The target is a 3-dehydroquinate synthase C-terminal domain-containing protein from an Omnitrophica bacterium.

Target sequence: MTKCAEIKAEIVEKDELDNKGLRAILNFGHTIGHAVESAMDYVDISHGQAVALGMIAESILAERLNMLSSSALARILNLIISLSILPRSRDIPSCSKIISRLKYDKKATQGELRFVLPVKIGRVRIVDAPSQKIIRESLQEAIRLCTG

Starting binder sequence: SEKAEALFEYAIALKLSFIAAKDYLKVKKDKKEARKIVKKNLDSVLKKKSGSSDVKELAEEAYSLVEDVDFDDEDEIDEAFVKLMEFVEKKLNQ

Predicted structure:
């Protein structure tokens, strides 16, 4: 009804994908992926590599938050790894620099940092940012999964 | 459901493959090879789902709707993803 419908992110109320759920999946991986891109001084990794790294980090985060089962995490990780699009670890900006760019994103969006996290295969949920510590640890684990 | 799970995995693979093709084009300027990257990745995902022939046929039909996407344009990639997923969701909810 209102023009504010585009800022509401209530997609997680449904069991099956719908148009709003499909658009939320477009954002999966992008919170951390954008921070990775913003942390680069040079173009060391591509947009796709940044988003793929973000998807892995956000899936690990979801599992650490007890939102996603370990078996579902393994399926998502195996899928993304099989596509051979992850960046080399040596090309990834430092974890601390990436985390500082998340703070920039929060300021640019006027105070709210949100993640689109998987809760099972086929469903995502939008959540407020958890502690910086668990985000950092999830990102560190995701970086360790990248070779080279 | 099993179909919803397969479609979620296919959507991730499709999204990342389109972006990889775009990244490839920025460096190599070879549209034919960029399309092969997408096709190879999606075929690999579909072969891992050998027990779900309905999903494979539906995914191939959905891919045919967007196979001519201009990989130079990220907005076109995003719209193709949404169009493809809307098509597949509609087919699953018949």
């Amino acid at each position: 009804m209102t023009k504010c419908a585009e800022i509401k992110a209530e997609i997680v109320e449904k069991d099956e994908l719908d148009n709003k759920g499909l658009r939320a999946i477009l954002n999966f991986g992008h919170t951390i992926g954008h921070a990775v891109e913003s942390a680069m001084d040079y173009v060391d990794i591509s947009h796709g590599q940044a988003v793929a790294l973000g998807m892995i980090a956000e899936s690990i985060l979801a599992e650490r938050l007890n939102m996603l089962s370990s078996s579902a995490l393994a399926r998502i990780l195996n899928l993304i790894i099989s596509l051979s699009i992850l960046p080399r670890s040596r090309d990834i900006p430092s974890c601390s620099k990436i985390i500082s760019r998340l703070k920039y994103d929060k300021k640019a969006t006027q105070g709210e940092l949100r993640f689109v996290l998987p809760v099972k295969i086929g469903r995502v949920r939008i959540v407020d940012a958890p502690s910086q510590k668990i985000i950092r640890e999830s990102l560190q684990e995701a970086i360790r999964l990248c070779t080279g | 459901s099993e179909k919803a799970e397969a479609l979620f995995e296919y959507a991730i693979a499709l999204k990342l493959s389109f972006i990889a093709a775009k990244d490839y084009l920025k460096v190599k300027k070879d549209k034919k090879e960029a399309r092969k990257i997408v096709k190879k990745n999606l075929d690999s995902v579909l072969k891992k789902k050998s027990g779900s022939s309905d999903v494979k046929e539906l995914a191939e039909e959905a891919y045919s709707l967007v196979e001519d996407v201009d990989f130079d344009d990220e907005d076109e990639i995003d719209e193709a993803f949404v169009k493809l997923m809307e098509f597949v969701e509609k087919k699953l909810n018949q």

Every structure here is computed, and every binding outcome is inferred from those structures rather than measured.

## Variant 1: position 9

Changing the binder's glutamate 9 to glutamine is likely a setback relative to the starting design, our baseline. In helix 1, Glu9 forms a salt bridge with the target's Arg75 and rests against its Leu79 and Ile121. Glutamine is similar in size but uncharged, and here it keeps only Leu79. Losing the link to Arg75 is a plausible cost.

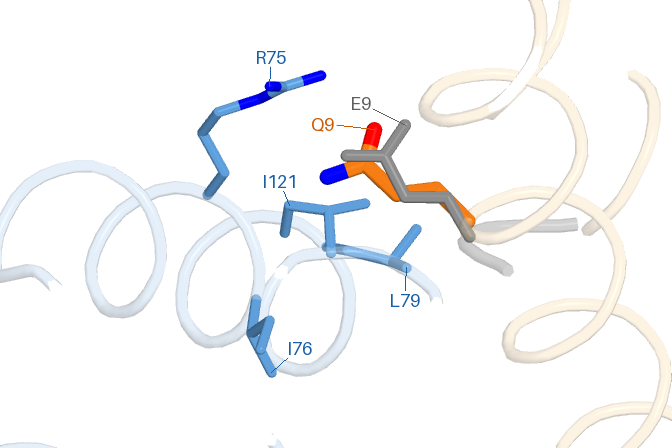
Glutamate 9 to glutamine near the target's Arg75, Leu79 and Ile121, with the old side chain gray, the new one orange and target residues blue. In every panel, a dashed line is a polar contact in that particular model; the text counts only contacts that most of the models share.

## Variant 2: positions 16 and 86

Carrying leucine 16 to valine and glutamate 86 to lysine, the binder is predicted to bind worse than the baseline. Leu16, in helix 1, sits among the target's Ala52, Met55, Ile80, Leu83 and Ile85. The shorter valine misses Ala52 and Ile80, while Lys86 in helix 4 gains a hydrogen bond to the target's Asn19. An underfilled hydrophobic pocket may be responsible, though the changes are not separated.

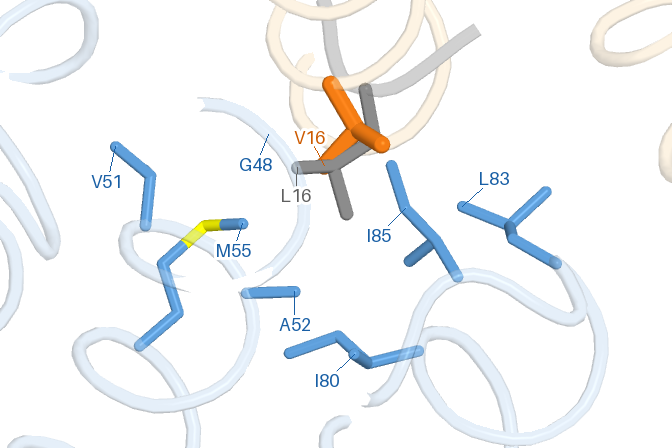
Leucine 16 to valine among the target's Ala52, Met55, Ile80, Leu83 and Ile85.

## Variant 3: positions 8 and 9

The binder with phenylalanine 8 to methionine and glutamate 9 to arginine is expected to underperform the baseline. Phe8, in helix 1, covers the target's Ile25, Phe28, Ile121, Gly122 and Val124, whereas the slimmer methionine reaches only Ile121 and Gly122. Arg9 loses the salt bridge and shares the charge of the target's Arg75. Either change could hurt.

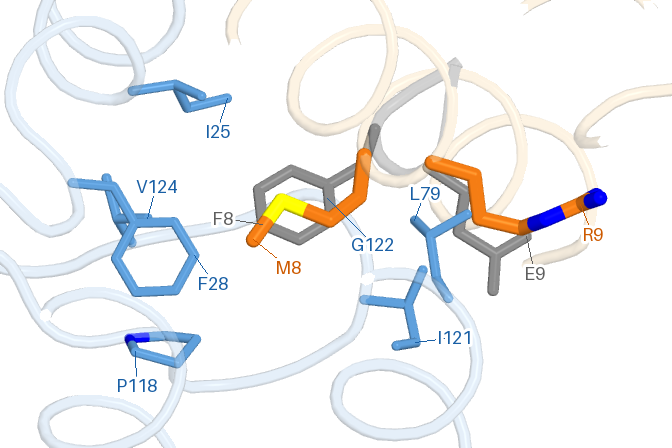
Phenylalanine 8 to methionine and glutamate 9 to arginine, with the target's Ile25, Phe28, Leu79 and Ile121.

## Variant 4: positions 13 and 86

The predicted effect of alanine 13 to glutamate with glutamate 86 to glycine is that binding gets much weaker. Ala13 lies against the target's Leu83, and Glu86 has no steady partner. The variant cannot be placed reliably, so explanations are tentative: glutamate brings charge to a hydrophobic contact, and glycine may loosen helix 4.

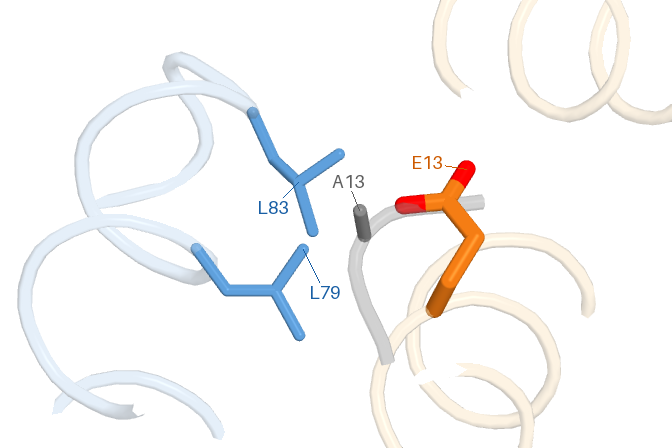
Alanine 13 to glutamate beside the target's Leu79 and Leu83.

## Variant 5: positions 8 and 74

Once phenylalanine 8 to methionine and glutamate 74 to lysine are introduced, the predicted interaction weakens. The changes remove the aromatic ring at position 8 and the helix 4 carboxylate that hydrogen bonds to the target's His47. No dependable binding arrangement emerges. Both variants with Met8 fare worse, but each includes another change.

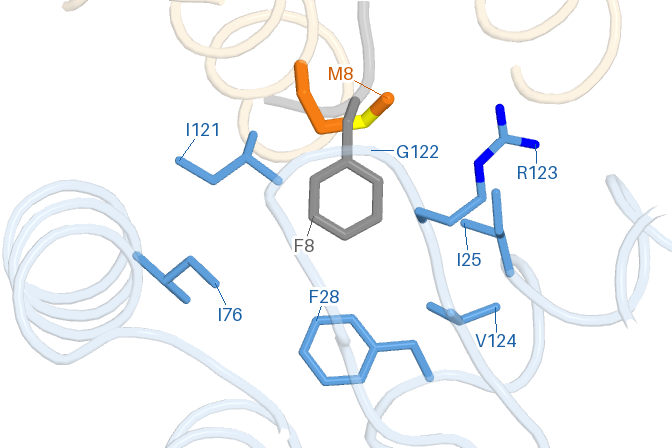
Phenylalanine 8 to methionine near the target's Ile25, Phe28, Ile121 and Val124.

## Variant 6: position 15

Changing lysine 15 to glutamine is likely a wash. Lys15, in helix 1, only grazes the target's Leu26 and His30. Glutamine leans on Leu26 and hydrogen bonds to its backbone, but the binder shifts and its Val82 loses contact with that same leucine. Gain and loss may cancel, and the baseline stays.

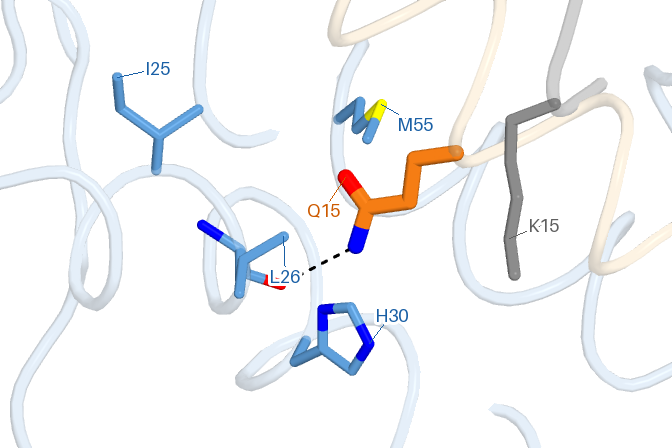
Lysine 15 to glutamine beside the target's Leu26 and His30.

## Variant 7: positions 15 and 16

With lysine 15 to phenylalanine and leucine 16 to alanine, the binder is predicted to bind far worse than the baseline. Its placement is too uncertain to read contacts. Alanine would leave much of the pocket around the target's Met55 and Ile80 empty, consistent with the valine result, but the bulky Phe15 could also interfere.

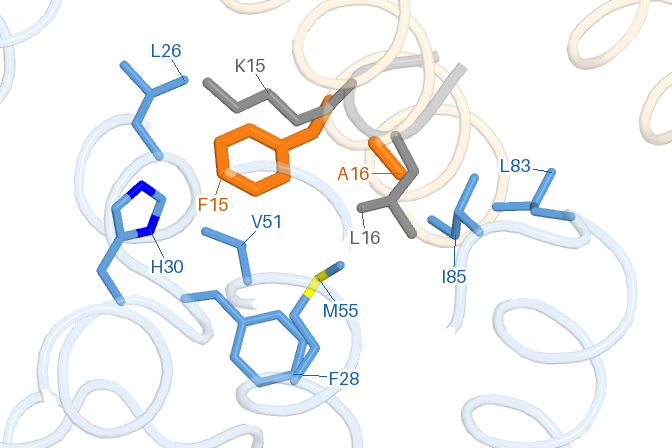
Leucine 16 to alanine and lysine 15 to phenylalanine, with the target's Leu26, His30, Met55 and Leu83.

## Variant 8: position 9

The binder with glutamate 9 to aspartate is expected to roughly match the baseline. The shorter acid gives up the target's Ile121 but retains Leu79 and the salt bridge to Arg75. Set beside variant 1, this suggests that engaging Arg75 matters more than reaching Ile121. The change is not kept.

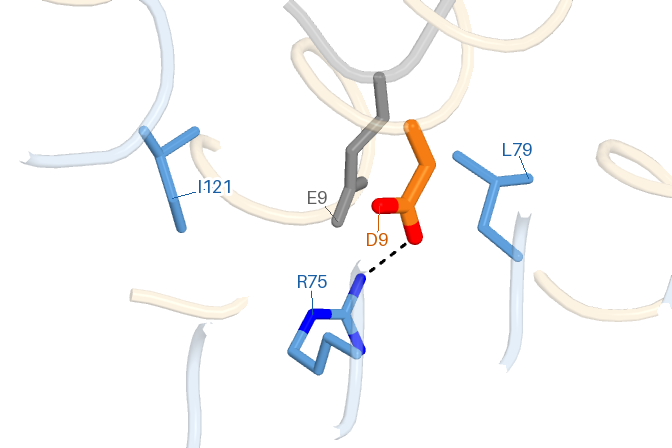
Glutamate 9 to aspartate near the target's Arg75, Leu79 and Ile121.

## Variant 9: positions 4 and 12

The expected effect of alanine 4 to aspartate with isoleucine 12 to arginine is that binding gets far weaker. In helix 1, Ala4 just brushes the target's Gly122, and Ile12 rests on its Leu79. The variant has no trustworthy placement. Burying a long, charged arginine in hydrophobic surroundings is probably costly, although Asp4 may contribute.

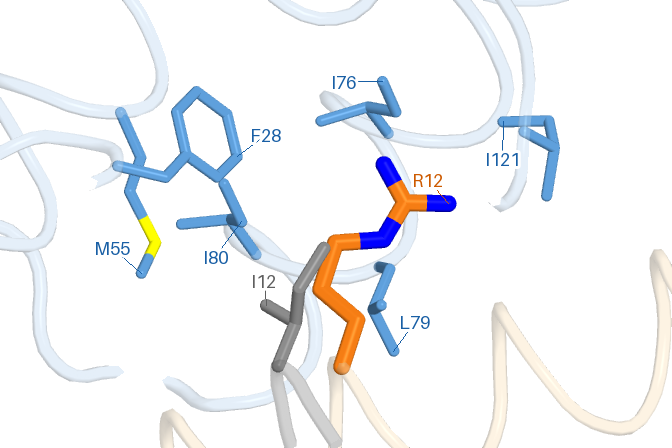
Isoleucine 12 to arginine, laid onto the baseline's pose, among the target's Phe28, Met55, Leu79 and Ile80.

## Variant 10: positions 19 and 28

Once isoleucine 19 to leucine and lysine 28 to histidine are introduced, the modelled interaction strengthens. Ile19 touches the target's His47 and Gly48. Leucine, which branches farther from the backbone, keeps these and also reaches Val51. Position 28, likewise in helix 1, has no steady target contact before or after. Better packing at 19 is the simplest reading, though it is not isolated. Both changes enter the baseline.

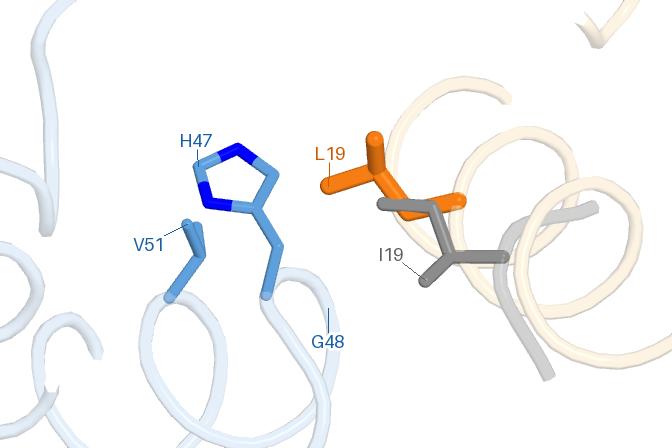
Isoleucine 19 to leucine against the target's His47, Gly48 and Val51.

## Variant 11: positions 29 and 49

Changing lysine 29 to glycine and lysine 49 to leucine is likely an improvement. Position 29 is in a loop and makes no lasting contact either way. Lys49, in helix 2, holds a positive charge near the target's Arg75, and leucine removes it without adding a contact. Elsewhere, the binder's Glu79 gains a salt bridge to the target's Arg23. Relief of repulsion may explain the result, but the glycine could help too. Both changes are carried forward.

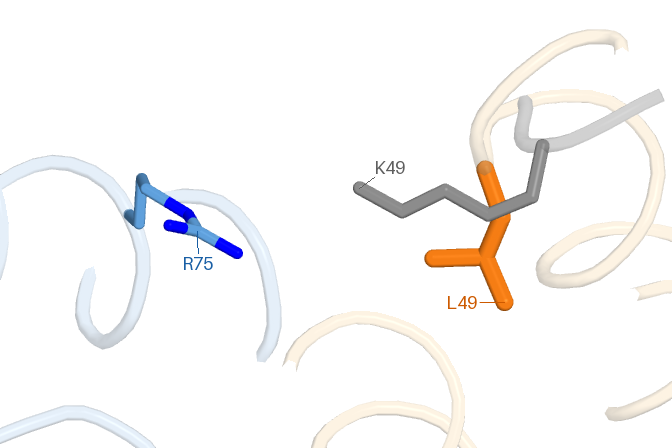
Lysine 49 to leucine near the target's Arg75.

## Variant 12: positions 19 and 45

Carrying leucine 19 to lysine and valine 45 to methionine, the binder is predicted to bind much worse than the baseline. Lys19 keeps the target's Gly48 but loses Val51. In helix 2, Val45 now touches the target's Leu79, which methionine does not. The salt bridge to the target's Arg23 also disappears. Thinner hydrophobic packing at either position could be to blame.

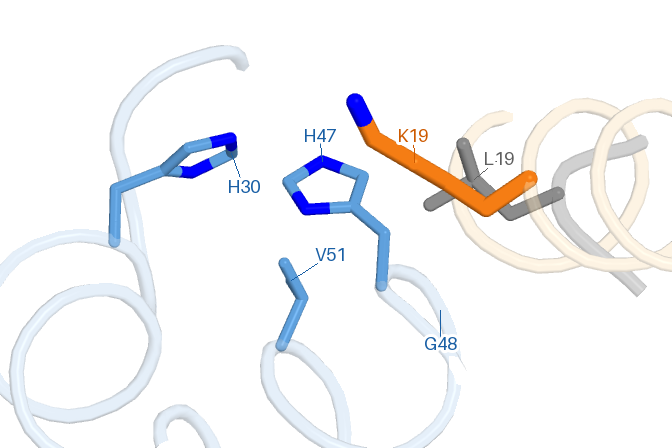
Leucine 19 to lysine near the target's His47, Gly48 and Val51.

## Variant 13: position 9

The binder with glutamate 9 to glutamine is expected to outbind the baseline, and the change is kept. Gln9 stays against the target's Leu79 and replaces the salt bridge to Arg75 with a hydrogen bond, which it lacked in variant 1. Perhaps a negative charge matters less now that the binder's Lys49 is gone. The contacts do not explain why the amide should beat the acid, but the reversal shows that a change depends on its surroundings.

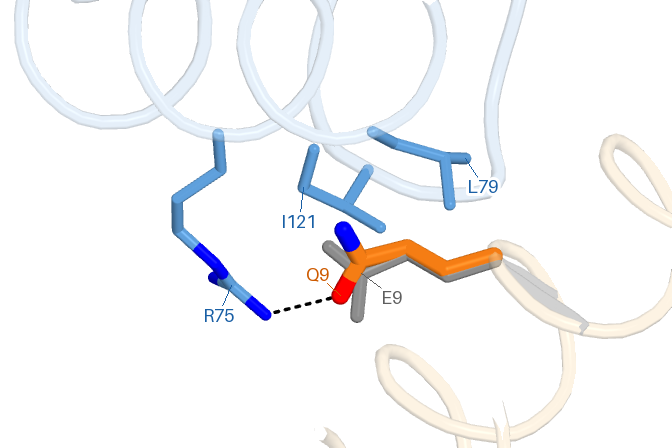
Glutamate 9 to glutamine beside the target's Arg75, Leu79 and Ile121.

## Variant 14: positions 15 and 42

The predicted effect of lysine 15 to glutamine with leucine 42 to valine is that binding gets weaker. In the current baseline, Lys15 hydrogen bonds to the backbone of the target's Leu26, whereas Gln15 only skims Leu26, His30 and Met55. Position 42, in helix 2, has no steady contact in either form. The binder's Gln9 and Val45 also let go of the target's Arg75 and Leu79, respectively, so the cost may be spread out.

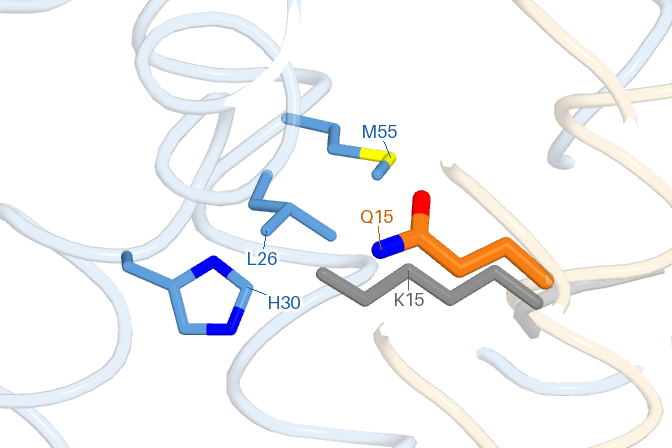
Lysine 15 to glutamine near the target's Leu26, His30 and Met55.

## Variant 15: positions 15 and 83

Once lysine 15 to glutamine and lysine 83 to glutamate are introduced, the computed interaction weakens. Gln15 preserves the backbone bond to the target's Leu26, and position 83 in helix 4 remains without a partner. The losses lie elsewhere: the binder's Gln9 releases the target's Arg75, and its Ala20 slips off the target's Ile85.

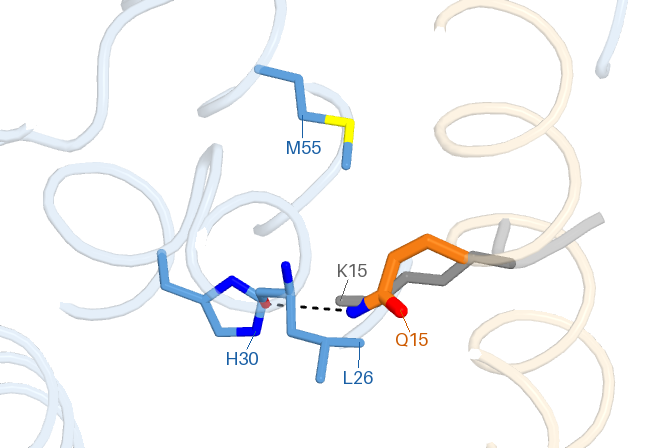
Lysine 15 to glutamine with the target's Leu26, His30 and Met55.

## Variant 16: positions 15 and 48

Changing lysine 15 to glutamine and lysine 48 to isoleucine is likely a setback. Gln15 again bonds to the target's Leu26, while position 48 in helix 2 loses a faint touch on the target's Ser82. The binder's Phe8 gains packing, but its Gln9 and Glu74 lose their hydrogen bonds to the target's Arg75 and His47, apparently a poor trade.

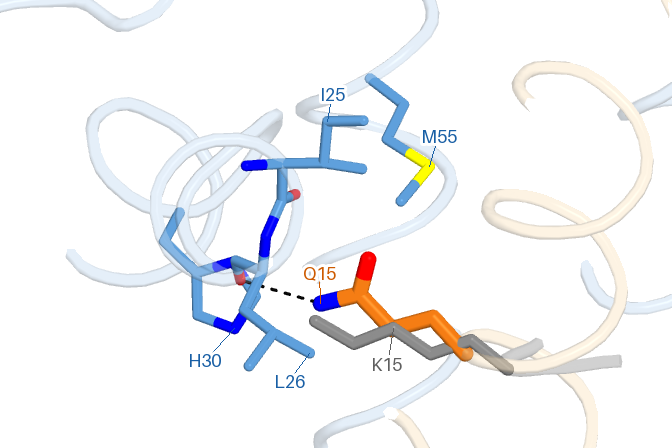
Lysine 15 to glutamine among the target's Ile25, Leu26, His30 and Met55.

## Variant 17: positions 15 and 67

With lysine 15 to glutamine and glutamate 67 to aspartate, the binder is predicted to bind worse than the baseline. Loop position 67 has no steady contact, and Gln15 keeps the bond to the target's Leu26, yet the bonds to its Arg75 and His47 vanish again. Every Gln15 variant of this baseline loses the Gln9 hydrogen bond. That points toward glutamine subtly reseating helix 1, although it was neutral earlier and is never tested alone here.

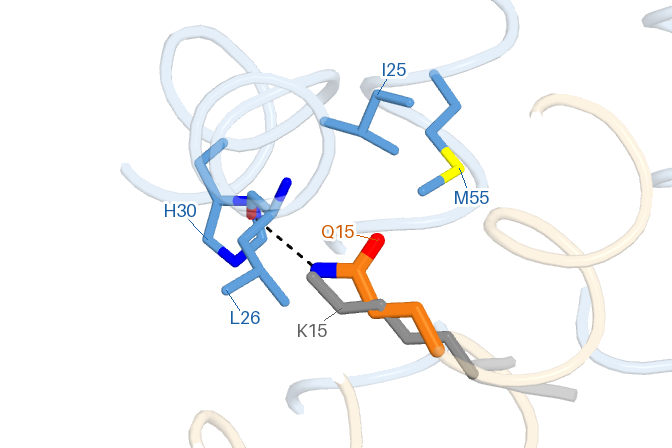
Lysine 15 to glutamine beside the target's Ile25, Leu26 and His30.

## What this target wants

The best design is variant 13, which has a confidently modelled interface and is predicted to bind far better than the start. It carries glutamate 9 to glutamine, isoleucine 19 to leucine, lysine 28 to histidine, lysine 29 to glycine and lysine 49 to leucine.

Final binder sequence: SEKAEALFQYAIALKLSFLAAKDYLKVHGDKKEARKIVKKNLDSVLKKLSGSSDVKELAEEAYSLVEDVDFDDEDEIDEAFVKLMEFVEKKLNQ

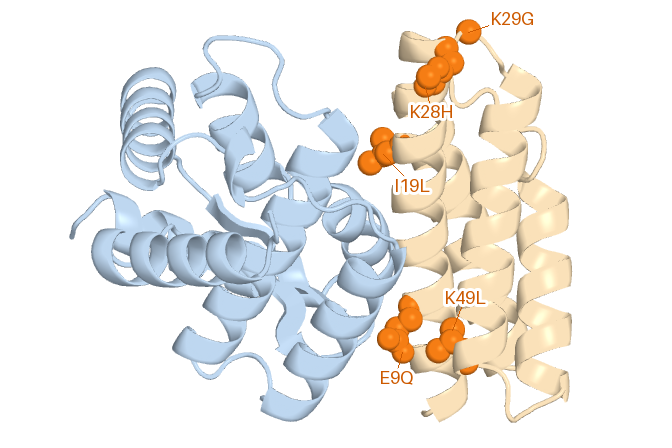
The final complex, with the target pale blue, the binder pale orange and side chains that differ from the start as orange spheres.

The predictions favor a hydrophobic face on the binder's helix 1: aromatic Phe8 against the target's Ile25 and Ile121, Ile12 on Met55 and Leu79, small Ala13 against Leu83, Leu16 filling the pocket by Ala52 and Ile80, and Leu19 reaching Val51. From helix 4, Phe81, Val82 and Met85 cover the target's Leu22, Ile25 and Leu26, though they were never varied.

Around this core, the favored design uses polar side chains. The binder's Glu5 and Gln9 engage the target's Arg75, Lys15 bonds to the backbone of its Leu26, Asp23 to its Ser46 and Gly48, Glu74 to its His47, and Glu79 pairs with its Arg23. Position 9 needs an acid or amide that actually reaches Arg75.

Bearing in mind that most changes came in pairs, the predictions argue against charge at binder positions 12, 13 and 19, smaller side chains at 8 and 16, and positive charge near the target's Arg75.